Researcher: The target is the daunorubicin resistance protein DrrA family ABC transporter ATP-binding protein.

Target sequence: MGEYAIEADGLRRTYRSRTGWLRPRRVEVEAVRGIDFAVRRGELFGLLGPNGAGKTTTIKLLNTLLIPTAGRARVCGFDVVTQTREVRRRIGYVFGGDRGLYDRLSGLDNLRYFAELYAVPPRQQRERIGYLLELVGLTGREYERVEGYSRGMRQRLHIARGLLHSPEVLFLDEPSIGVDPVAARELRRTVTNLTAGGTTVLLTTHYMAEADELCDRVAVIADGQIRALGTPAELKRDADTLEDAYVAIVGAAA

Starting minibinder sequence: MDDKTVRELIEEFEEGIEKGKLDLGEIIFYTNIIEAKADKENDDETLDRVYEALLKYVRKNRR

Co-folded model of the target and the binder:
Amino acid sequence: MGEYAIEADGLRRTYRSRTGWLRPRRVEVEAVRGIDFAVRRGELFGLLGPNGAGKTTTIKLLNTLLIPTAGRARVCGFDVVTQTREVRRRIGYVFGGDRGLYDRLSGLDNLRYFAELYAVPPRQQRERIGYLLELVGLTGREYERVEGYSRGMRQRLHIARGLLHSPEVLFLDEPSIGVDPVAARELRRTVTNLTAGGTTVLLTTHYMAEADELCDRVAVIADGQIRALGTPAELKRDADTLEDAYVAIVGAAA
Amino acid sequence: MDDKTVRELIEEFEEGIEKGKLDLGEIIFYTNIIEAKADKENDDETLDRVYEALLKYVRKNRR
Repeated sequence: MGEYAIEADGLRRTYRSRTGWLRPRRVEVEAVRGIDFAVRRGELFGLLGPNGAGKTTTIKLLNTLLIPTAGRARVCGFDVVTQTREVRRRIGYVFGGDRGLYDRLSGLDNLRYFAELYAVPPRQQRERIGYLLELVGLTGREYERVEGYSRGMRQRLHIARGLLHSPEVLFLDEPSIGVDPVAARELRRTVTNLTAGGTTVLLTTHYMAEADELCDRVAVIADGQIRALGTPAELKRDADTLEDAYVAIVGAAA
Repeated sequence: MDDKTVRELIEEFEEGIEKGKLDLGEIIFYTNIIEAKADKENDDETLDRVYEALLKYVRKNRR
């Protein structure tokens, strides 16, 4: 199937920023400088780069929070500018924070609570919640209060919450920040399970090992531009690690 | 230019619920995005508004 879940064509975003606090001067910042890429349905695709490289701005453009200065994007076959509501209905977004979970409730009760708040049909709730707990690897720990969850377990619960409506595309924004290395392994398994189940995932990260382990393809982004795009193997060529290849890819642009 | 603020998003959300125009996917979209922005800004007042709006949504959909 050559059908794409995400398409970005010449996507650009410039915005004004304030410098200096006493007499601020407006400076135009080119956060995204004409990027092109496409993500296949069911693909685990990574945006890899340092903070400030354009990863967050790219996610905001794709999930309809920001309008492109130039170019266009489609998500689930819908234009992110002219068909905003169609896109929003079909996507999920998960960020790397702790807010939006109820610490004194169990993981199971958190999902029940949000399923009720979202008015998920009652007949579907038990089956959906059970499926999601299994998908994110929280079965067996679901009766424990969230205050006792590790950061990695909280992140997996956030993923389960973001999937209550069965989105076609899930955006994972730096999902491993603050997660210890052992727990990060479980989180990565969860993300792999999502795409094995048919969900398309766009993941942002600055961790080269994460991109190497998880992603079907990776776009290396620096200074708002895609510097390289391919499978981890293609990006590494002769290098032993993606870290080594990354230095060459970003440095060659100098 | 057109970067939506937390305030604009919560107002859209509240209005959409009042008018009965949001489906499940949109409810979850707004909730997750507003929570993410409120987390970055340490804005507990906005989080309270999100959950108050969700309660209103639940009441409308359980009739």

Modeller: All structures and binding effects here are computed rather than measured, so they may be mistaken.

Researcher: What does Phe29Asp, in the binder's second helix, do?

Modeller: It is predicted to diminish binding greatly, so the starting design remains the current lead. Phe29 rests against the target's Arg88 and Ile91, whereas the aspartate candidate cannot be placed reliably on the target. A small, charged group is probably a poor substitute for a ring that covers nonpolar surface, even beside an arginine.

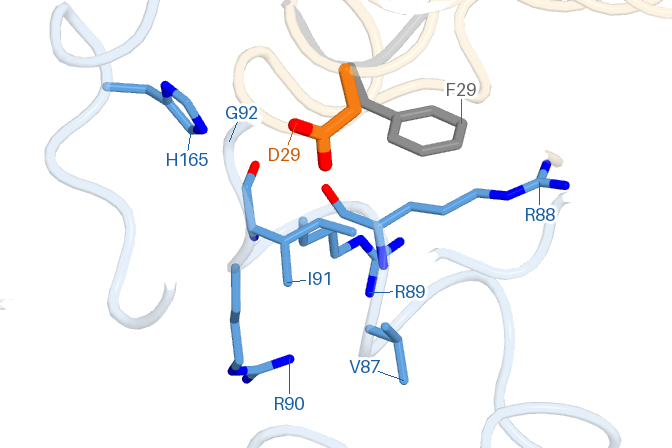
Phe29Asp is overlaid on the earlier design's pose, with the old side chain gray, the new one orange and target residues, including Arg88 and Ile91, blue. Only one of the repeated predictions is pictured each time, with dashes for its possible hydrogen bonds; the text goes by what most predictions agree on, which may be fewer bonds.

Researcher: And Tyr30Glu, one position along?

Modeller: Predicted affinity decreases, and the change is dropped. Tyr30 hydrogen-bonds to the target's Arg88, but glutamate finds no lasting partner, and binder Glu12 loses its salt bridge to that same arginine. The shorter side chain may lack the reach to use its complementary charge.

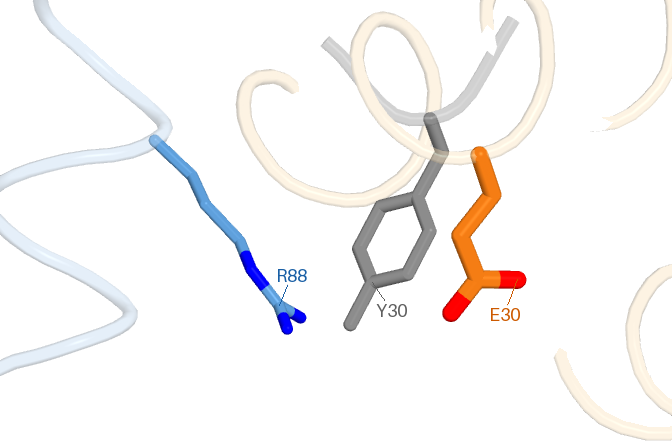
Tyr30Glu is shown with target Arg88.

Researcher: How does Asp39Tyr, later in that helix, fare?

Modeller: This candidate is predicted to boost binding and becomes the current lead. Aspartate lies against target Phe95 and Arg99, forming a salt bridge with the latter. Tyrosine keeps both neighbours, trades the bridge for a backbone hydrogen bond to Arg99, and reaches target Gly100, hydrogen-bonding to its backbone. The broader contact seems to outweigh the lost charge pairing, even though binder Asp44 and Leu47 also let go of Arg99.

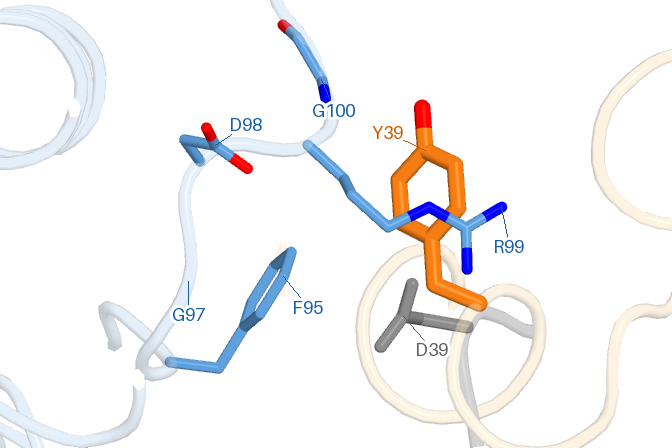
Asp39Tyr appears beside target Phe95, Arg99 and Gly100.

Researcher: What about Asn32Asp, in the middle of the same helix?

Modeller: It is predicted to diminish binding, so asparagine stays. In the current lead, Asn32 hydrogen-bonds to the backbone of target Tyr93; aspartate pairs with target Arg161 instead. Binder Tyr57 also loses its hydrogen bond to the backbone of target Tyr118. The salt bridge may not repay the cost of stripping water from a charged group.

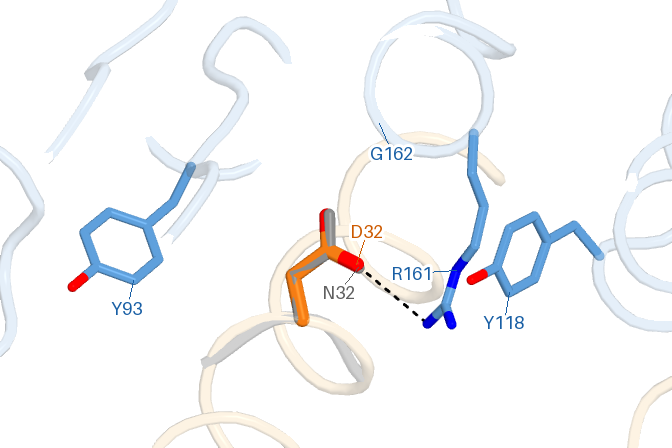
Asn32Asp is drawn among target Tyr93, Tyr118 and Arg161.

Researcher: What happens with Asp3Glu/Leu47Tyr, in the binder's opening loop and third helix?

Modeller: Predicted affinity increases, and both changes join the current lead. Glu3 preserves the salt bridge to target Lys60 and the contact with Leu66, though not the hydrogen bond to Tyr15. Where Leu47 has no stable partner, Tyr47 reaches target Arg99. Binder Lys40 also gains a salt bridge to target Asp173, while Tyr39 shifts from target Gly100 to Gly97. Aromatic rings suit arginine's flat charged group, but neither change can be credited alone.

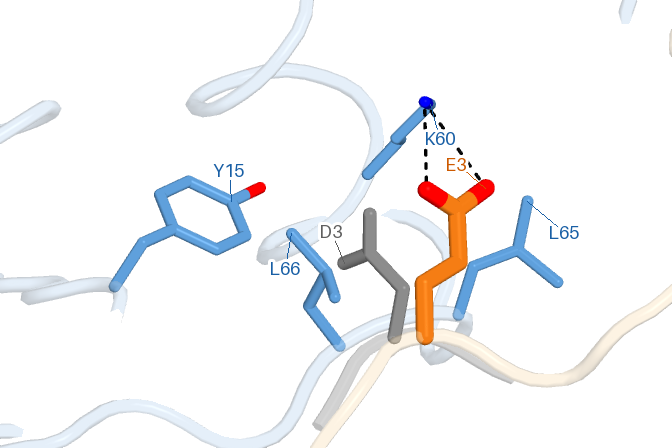
Asp3Glu is shown near target Tyr15, Lys60 and Leu66.

Researcher: And Lys21Trp/Asn32Tyr, in the loop before the second helix and the helix itself?

Modeller: Predicted affinity decreases sharply, and neither is kept. Position 21 retains its backbone hydrogen bond to target Arg85. Tyr32 leaves target Tyr93 to lie against Arg161 and Gly162, hydrogen-bonding to the backbones of His158 and Gly162. Meanwhile, binder Ile27, Ala36 and Lys40 each lose a contact. The larger ring might push the helix out of place, although the tryptophan could also contribute.

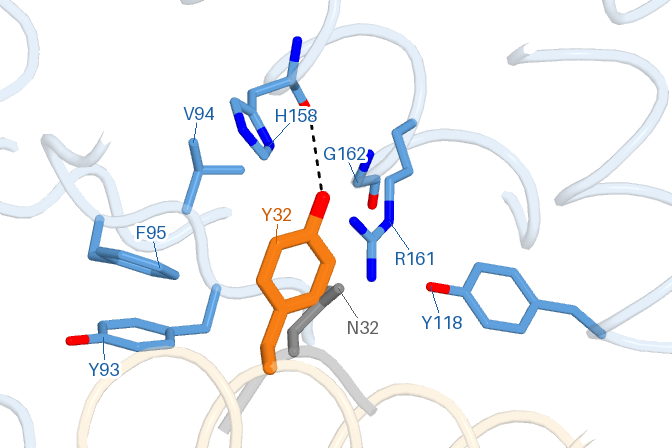
Asn32Tyr is surrounded by target Tyr93, His158, Arg161 and Gly162.

Researcher: What does Asp23Ala/Glu26Tyr do, around the start of the second helix?

Modeller: The pair is predicted to diminish binding severely and is set aside. Asp23 forms a salt bridge with target Arg89, and Glu26 with both Arg85 and Arg89. Afterwards, Ala23 merely rests against Arg85, and Tyr26 grazes Arg88. This suggests that the target's arginine cluster favors acidic partners, without showing which acid matters more.

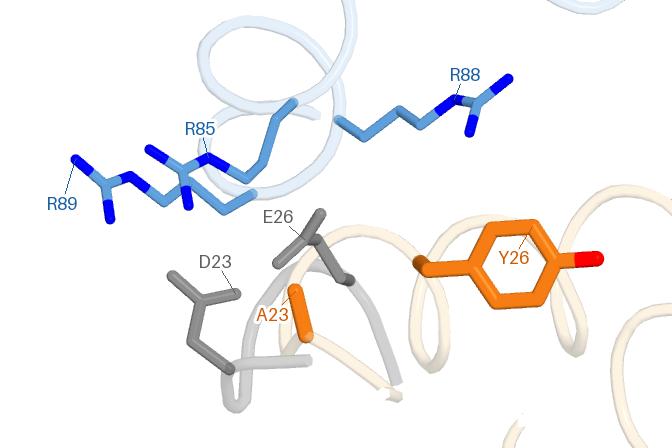
Asp23Ala/Glu26Tyr appears with target Arg85, Arg88 and Arg89.

Researcher: How about Phe29Trp?

Modeller: Predicted affinity is essentially unchanged, so phenylalanine stays. Tryptophan keeps target Arg88, exchanges Ile91 for Leu65, and hydrogen-bonds to Thr64 and the Asn63 backbone. Binder Leu24, however, loses target Val120 and His165. The site appears to accept either aromatic ring, with gains and losses perhaps cancelling.

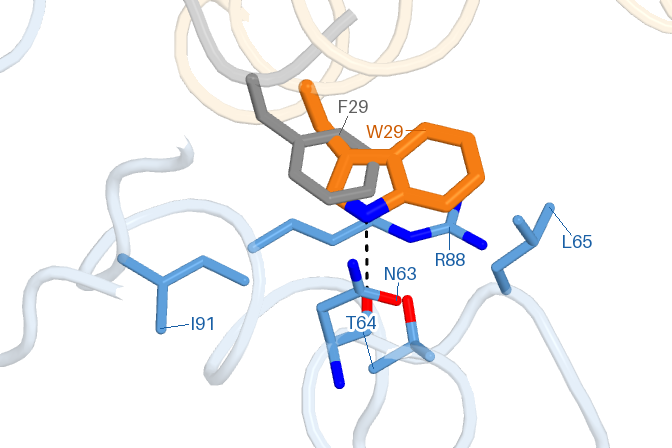
Phe29Trp is drawn with target Asn63, Thr64, Leu65, Arg88 and Ile91.

Researcher: And Leu9Phe/Leu22Phe, in the first helix and the following loop?

Modeller: Predicted binding holds about level, and the current lead stands. Either side chain at position 9 lies against target Leu65, and either at position 22 only brushes target Arg85. The added bulk finds no new partner.

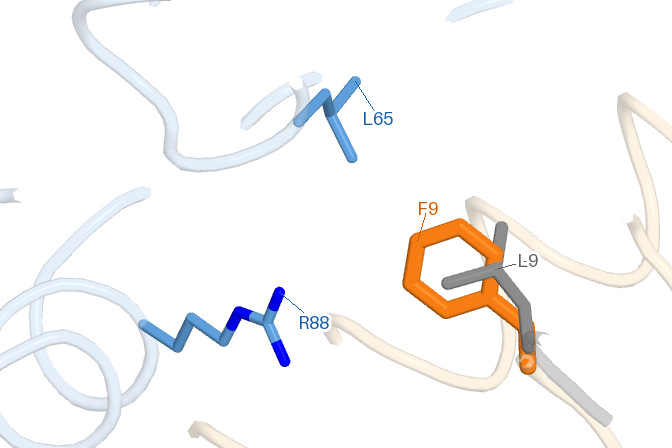
Leu9Phe is shown beside target Leu65 and Arg88.

Researcher: What comes of Tyr51Ile/Tyr57Leu, both in the third helix?

Modeller: Predicted affinity hardly moves, and the pair is not adopted. Tyr51 sits against target Tyr113 and Leu117, and Tyr57 against target Tyr118 and Ala119. Their replacements only skim this surface, while binder Leu55 gains contact with Leu117. Neither ring seems essential here.

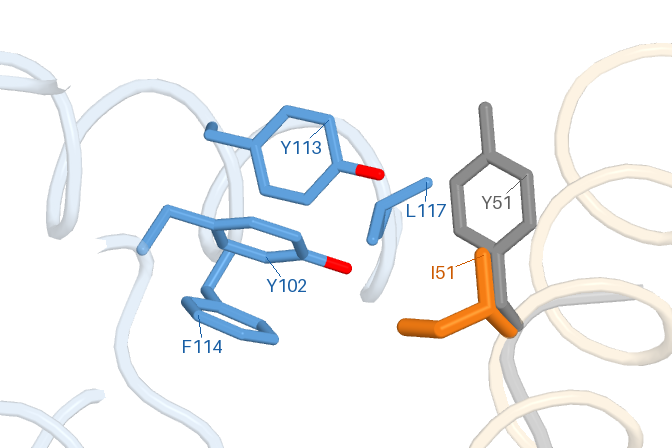
Tyr51Ile appears among target Tyr102, Tyr113, Phe114 and Leu117.

Researcher: How does Glu3Asp/Tyr39Asn compare?

Modeller: It is predicted to diminish binding substantially, so both are discarded. Asp3 still forms the salt bridge with target Lys60 and touches Leu66. Asn39 keeps target Phe95 and Arg99 but no longer reaches Gly97. Smaller side chains may cover these sites less well, but such modest contact differences do not fully explain so large a drop.

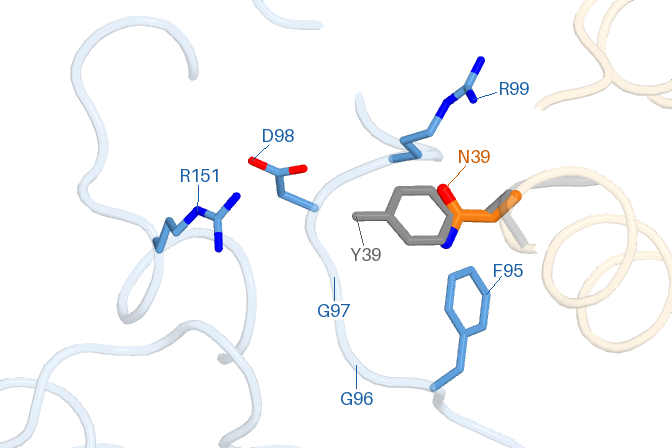
Tyr39Asn is drawn near target Phe95, Gly97 and Arg99.

Researcher: What about Tyr39Ile/Lys40Arg, at the end of the second helix?

Modeller: Predicted affinity stays about the same, leaving the current lead in place. Ile39 keeps target Arg99 but loses Phe95 and Gly97, and Arg40 gives up lysine's salt bridge to target Asp173. Gains elsewhere may compensate, including a hydrogen bond from binder Tyr47 to the backbone of target Gly100. Position 39 may need nonpolar bulk more than a ring specifically.

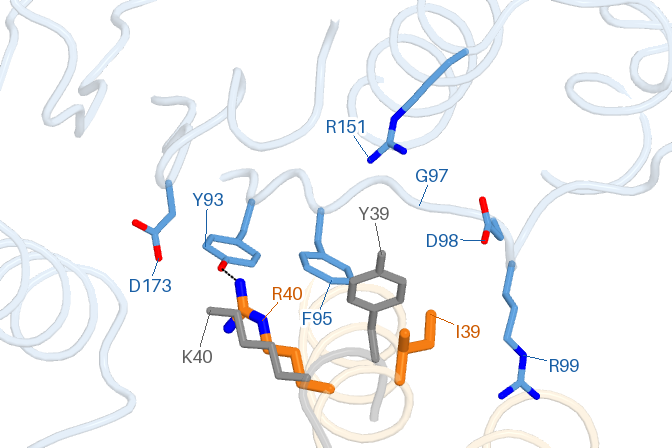
Tyr39Ile/Lys40Arg is shown with target Phe95, Gly97, Arg99 and Asp173.

Researcher: And Lys37Met/Tyr51Lys, in the second and third helices?

Modeller: Together they are predicted to boost binding, making this candidate the current lead. Lys37 sits near the target's like-charged Lys60, whereas methionine is neutral and makes no persistent contact. Lys51 gives up tyrosine's packing and only brushes target Tyr102 and Tyr113. Binder Asp2 and Lys4 gain backbone-to-backbone hydrogen bonds with target Ile67 and Leu65, respectively. Relief of charge repulsion is a plausible reason, though the two changes are not separated.

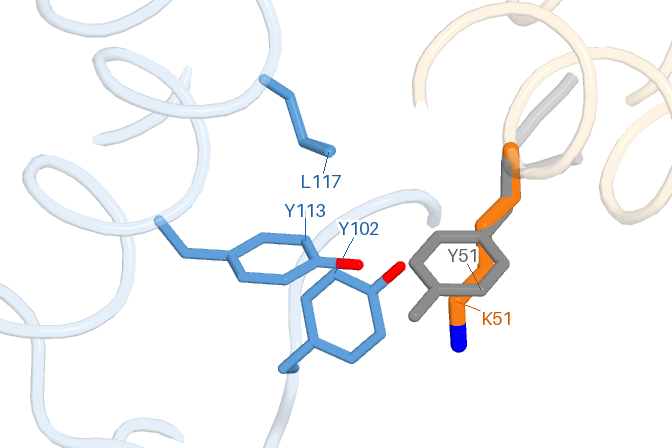
Tyr51Lys appears beside target Tyr102, Tyr113 and Leu117.

Researcher: What does Glu3Val/Leu55Trp do, in the opening loop and third helix?

Modeller: Predicted affinity decreases steeply, and the pair is rejected. Trp55 settles against target Tyr113 and Leu117, where leucine scarcely reaches Leu117. Val3 keeps target Leu66 but loses Tyr15 and the Lys60 salt bridge, and binder Asp2 loses its bonds to target Arg13 and Ile67. Loosening this loop may cost more than the added packing returns, though the tryptophan could itself be unfavorable.

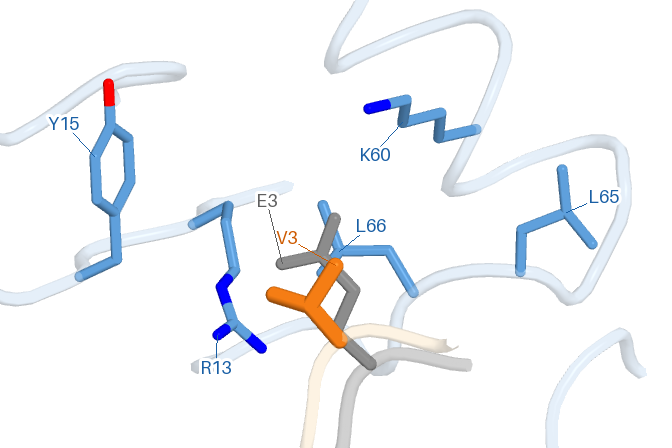
Glu3Val is drawn with target Arg13, Tyr15, Lys60 and Leu66.

Researcher: How does Asp2Glu fare in that loop?

Modeller: It has little effect on predicted binding, so aspartate remains. Glutamate keeps the backbone hydrogen bond to target Ile67 but loses the packing there and the salt bridge to Arg13. That bridge therefore seems dispensable.

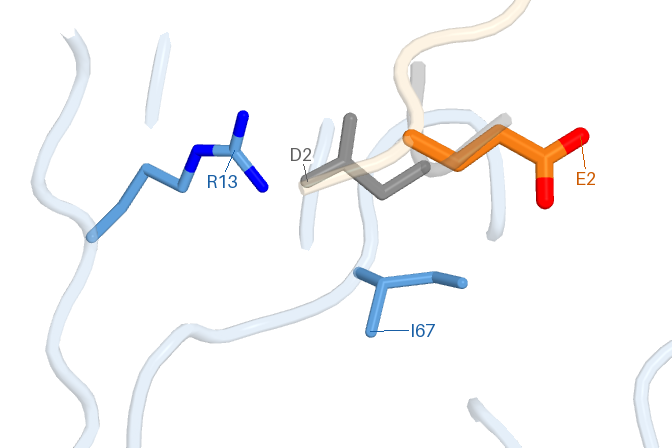
Asp2Glu is shown near target Arg13 and Ile67.

Researcher: And Asp2Ala/Tyr47Leu?

Modeller: This candidate is predicted to diminish binding and is not carried forward. Ala2 retains only the backbone bond to target Ile67, and Leu47 loses tyrosine's contact with target Arg99. Since Asp2Glu sheds the same position 2 contacts without a clear penalty, the missing ring is the likelier cause, though alanine is not examined alone.

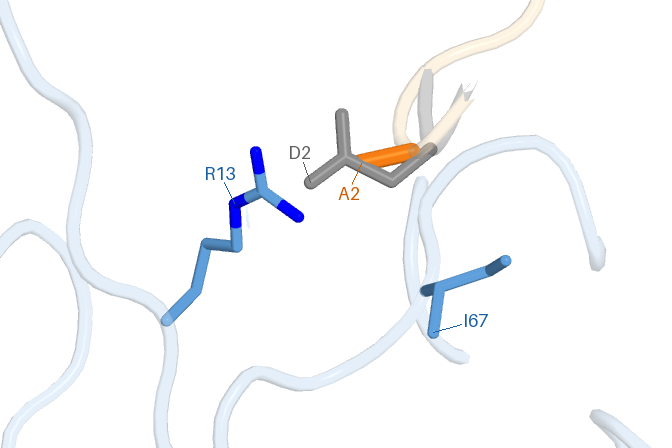
Asp2Ala appears with target Arg13 and Ile67.

Researcher: What happens with Glu26Asp/Asn32Ser, in the second helix?

Modeller: Predicted affinity decreases, so the current lead is retained. The shorter Asp26 bridges target Arg85 and Arg88 instead of Arg85 and Arg89. Ser32 rests on target Tyr93, which Asn32 only grazes in the current lead. Binder Asp2 and Lys4 also lose their backbone bonds to the target. The binder may shift as a whole, but the effect cannot be assigned to either change.

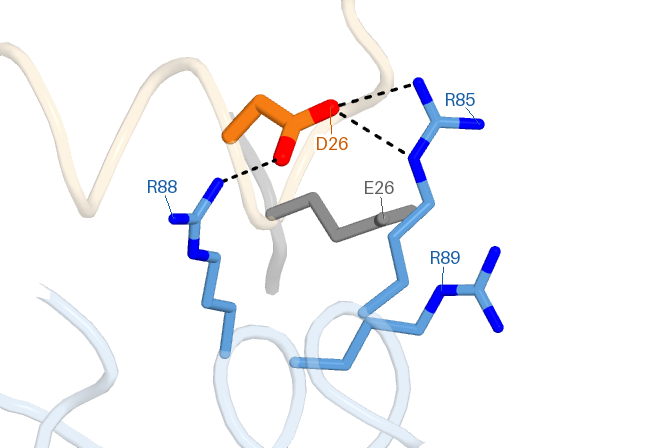
Glu26Asp is drawn beside target Arg85, Arg88 and Arg89.

Researcher: Which candidate is best overall?

Modeller: The one carrying Asp3Glu/Lys37Met/Asp39Tyr/Leu47Tyr/Tyr51Lys. Its predicted affinity increases greatly over the start, and its interface is modelled with confidence.

Final sequence: MDEKTVRELIEEFEEGIEKGKLDLGEIIFYTNIIEAMAYKENDDETYDRVKEALLKYVRKNRR

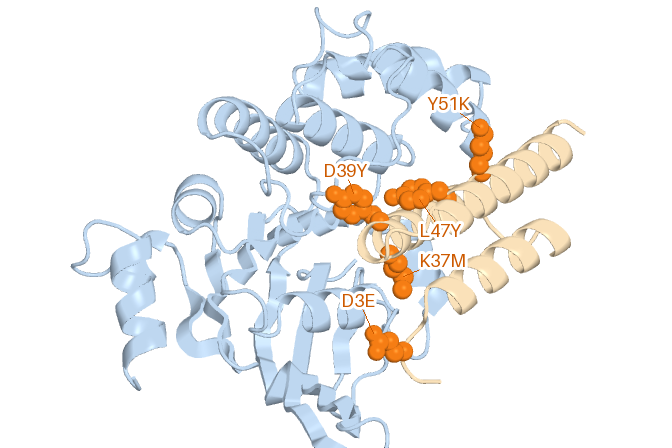
The final complex shows the target in pale blue and the binder in pale orange, with side chains that differ from the start as orange spheres.

Researcher: What does this target want from a binder?

Modeller: The predictions favor a nonpolar centre flanked by well-placed acids. Binder Leu24, Ile27, Ile28 and Leu54 gather around target Tyr118, and binder Ile33 and Ala36 meet target Tyr93, although none of these is varied. Binder position 29 favors an aromatic ring against target Arg88. Near target Arg99, tyrosine is favored at 39 and probably 47, with isoleucine tolerated at 39 alongside Arg40.

The favored acids are binder Glu3, facing target Lys60, and binder Asp23 and Glu26, facing the target's Arg85 and Arg89 patch. Backbone pairing by the opening loop and a neutral residue at 37 also accompany better predicted binding.

The predictions argue against acids at binder positions 29, 30 and 32, despite the nearby arginines. Less certainly, because the changes come in pairs, they disfavor removing the acids at 3, 23 and 26, shortening 26, or placing a bulky ring at 32 or a small amide at 39.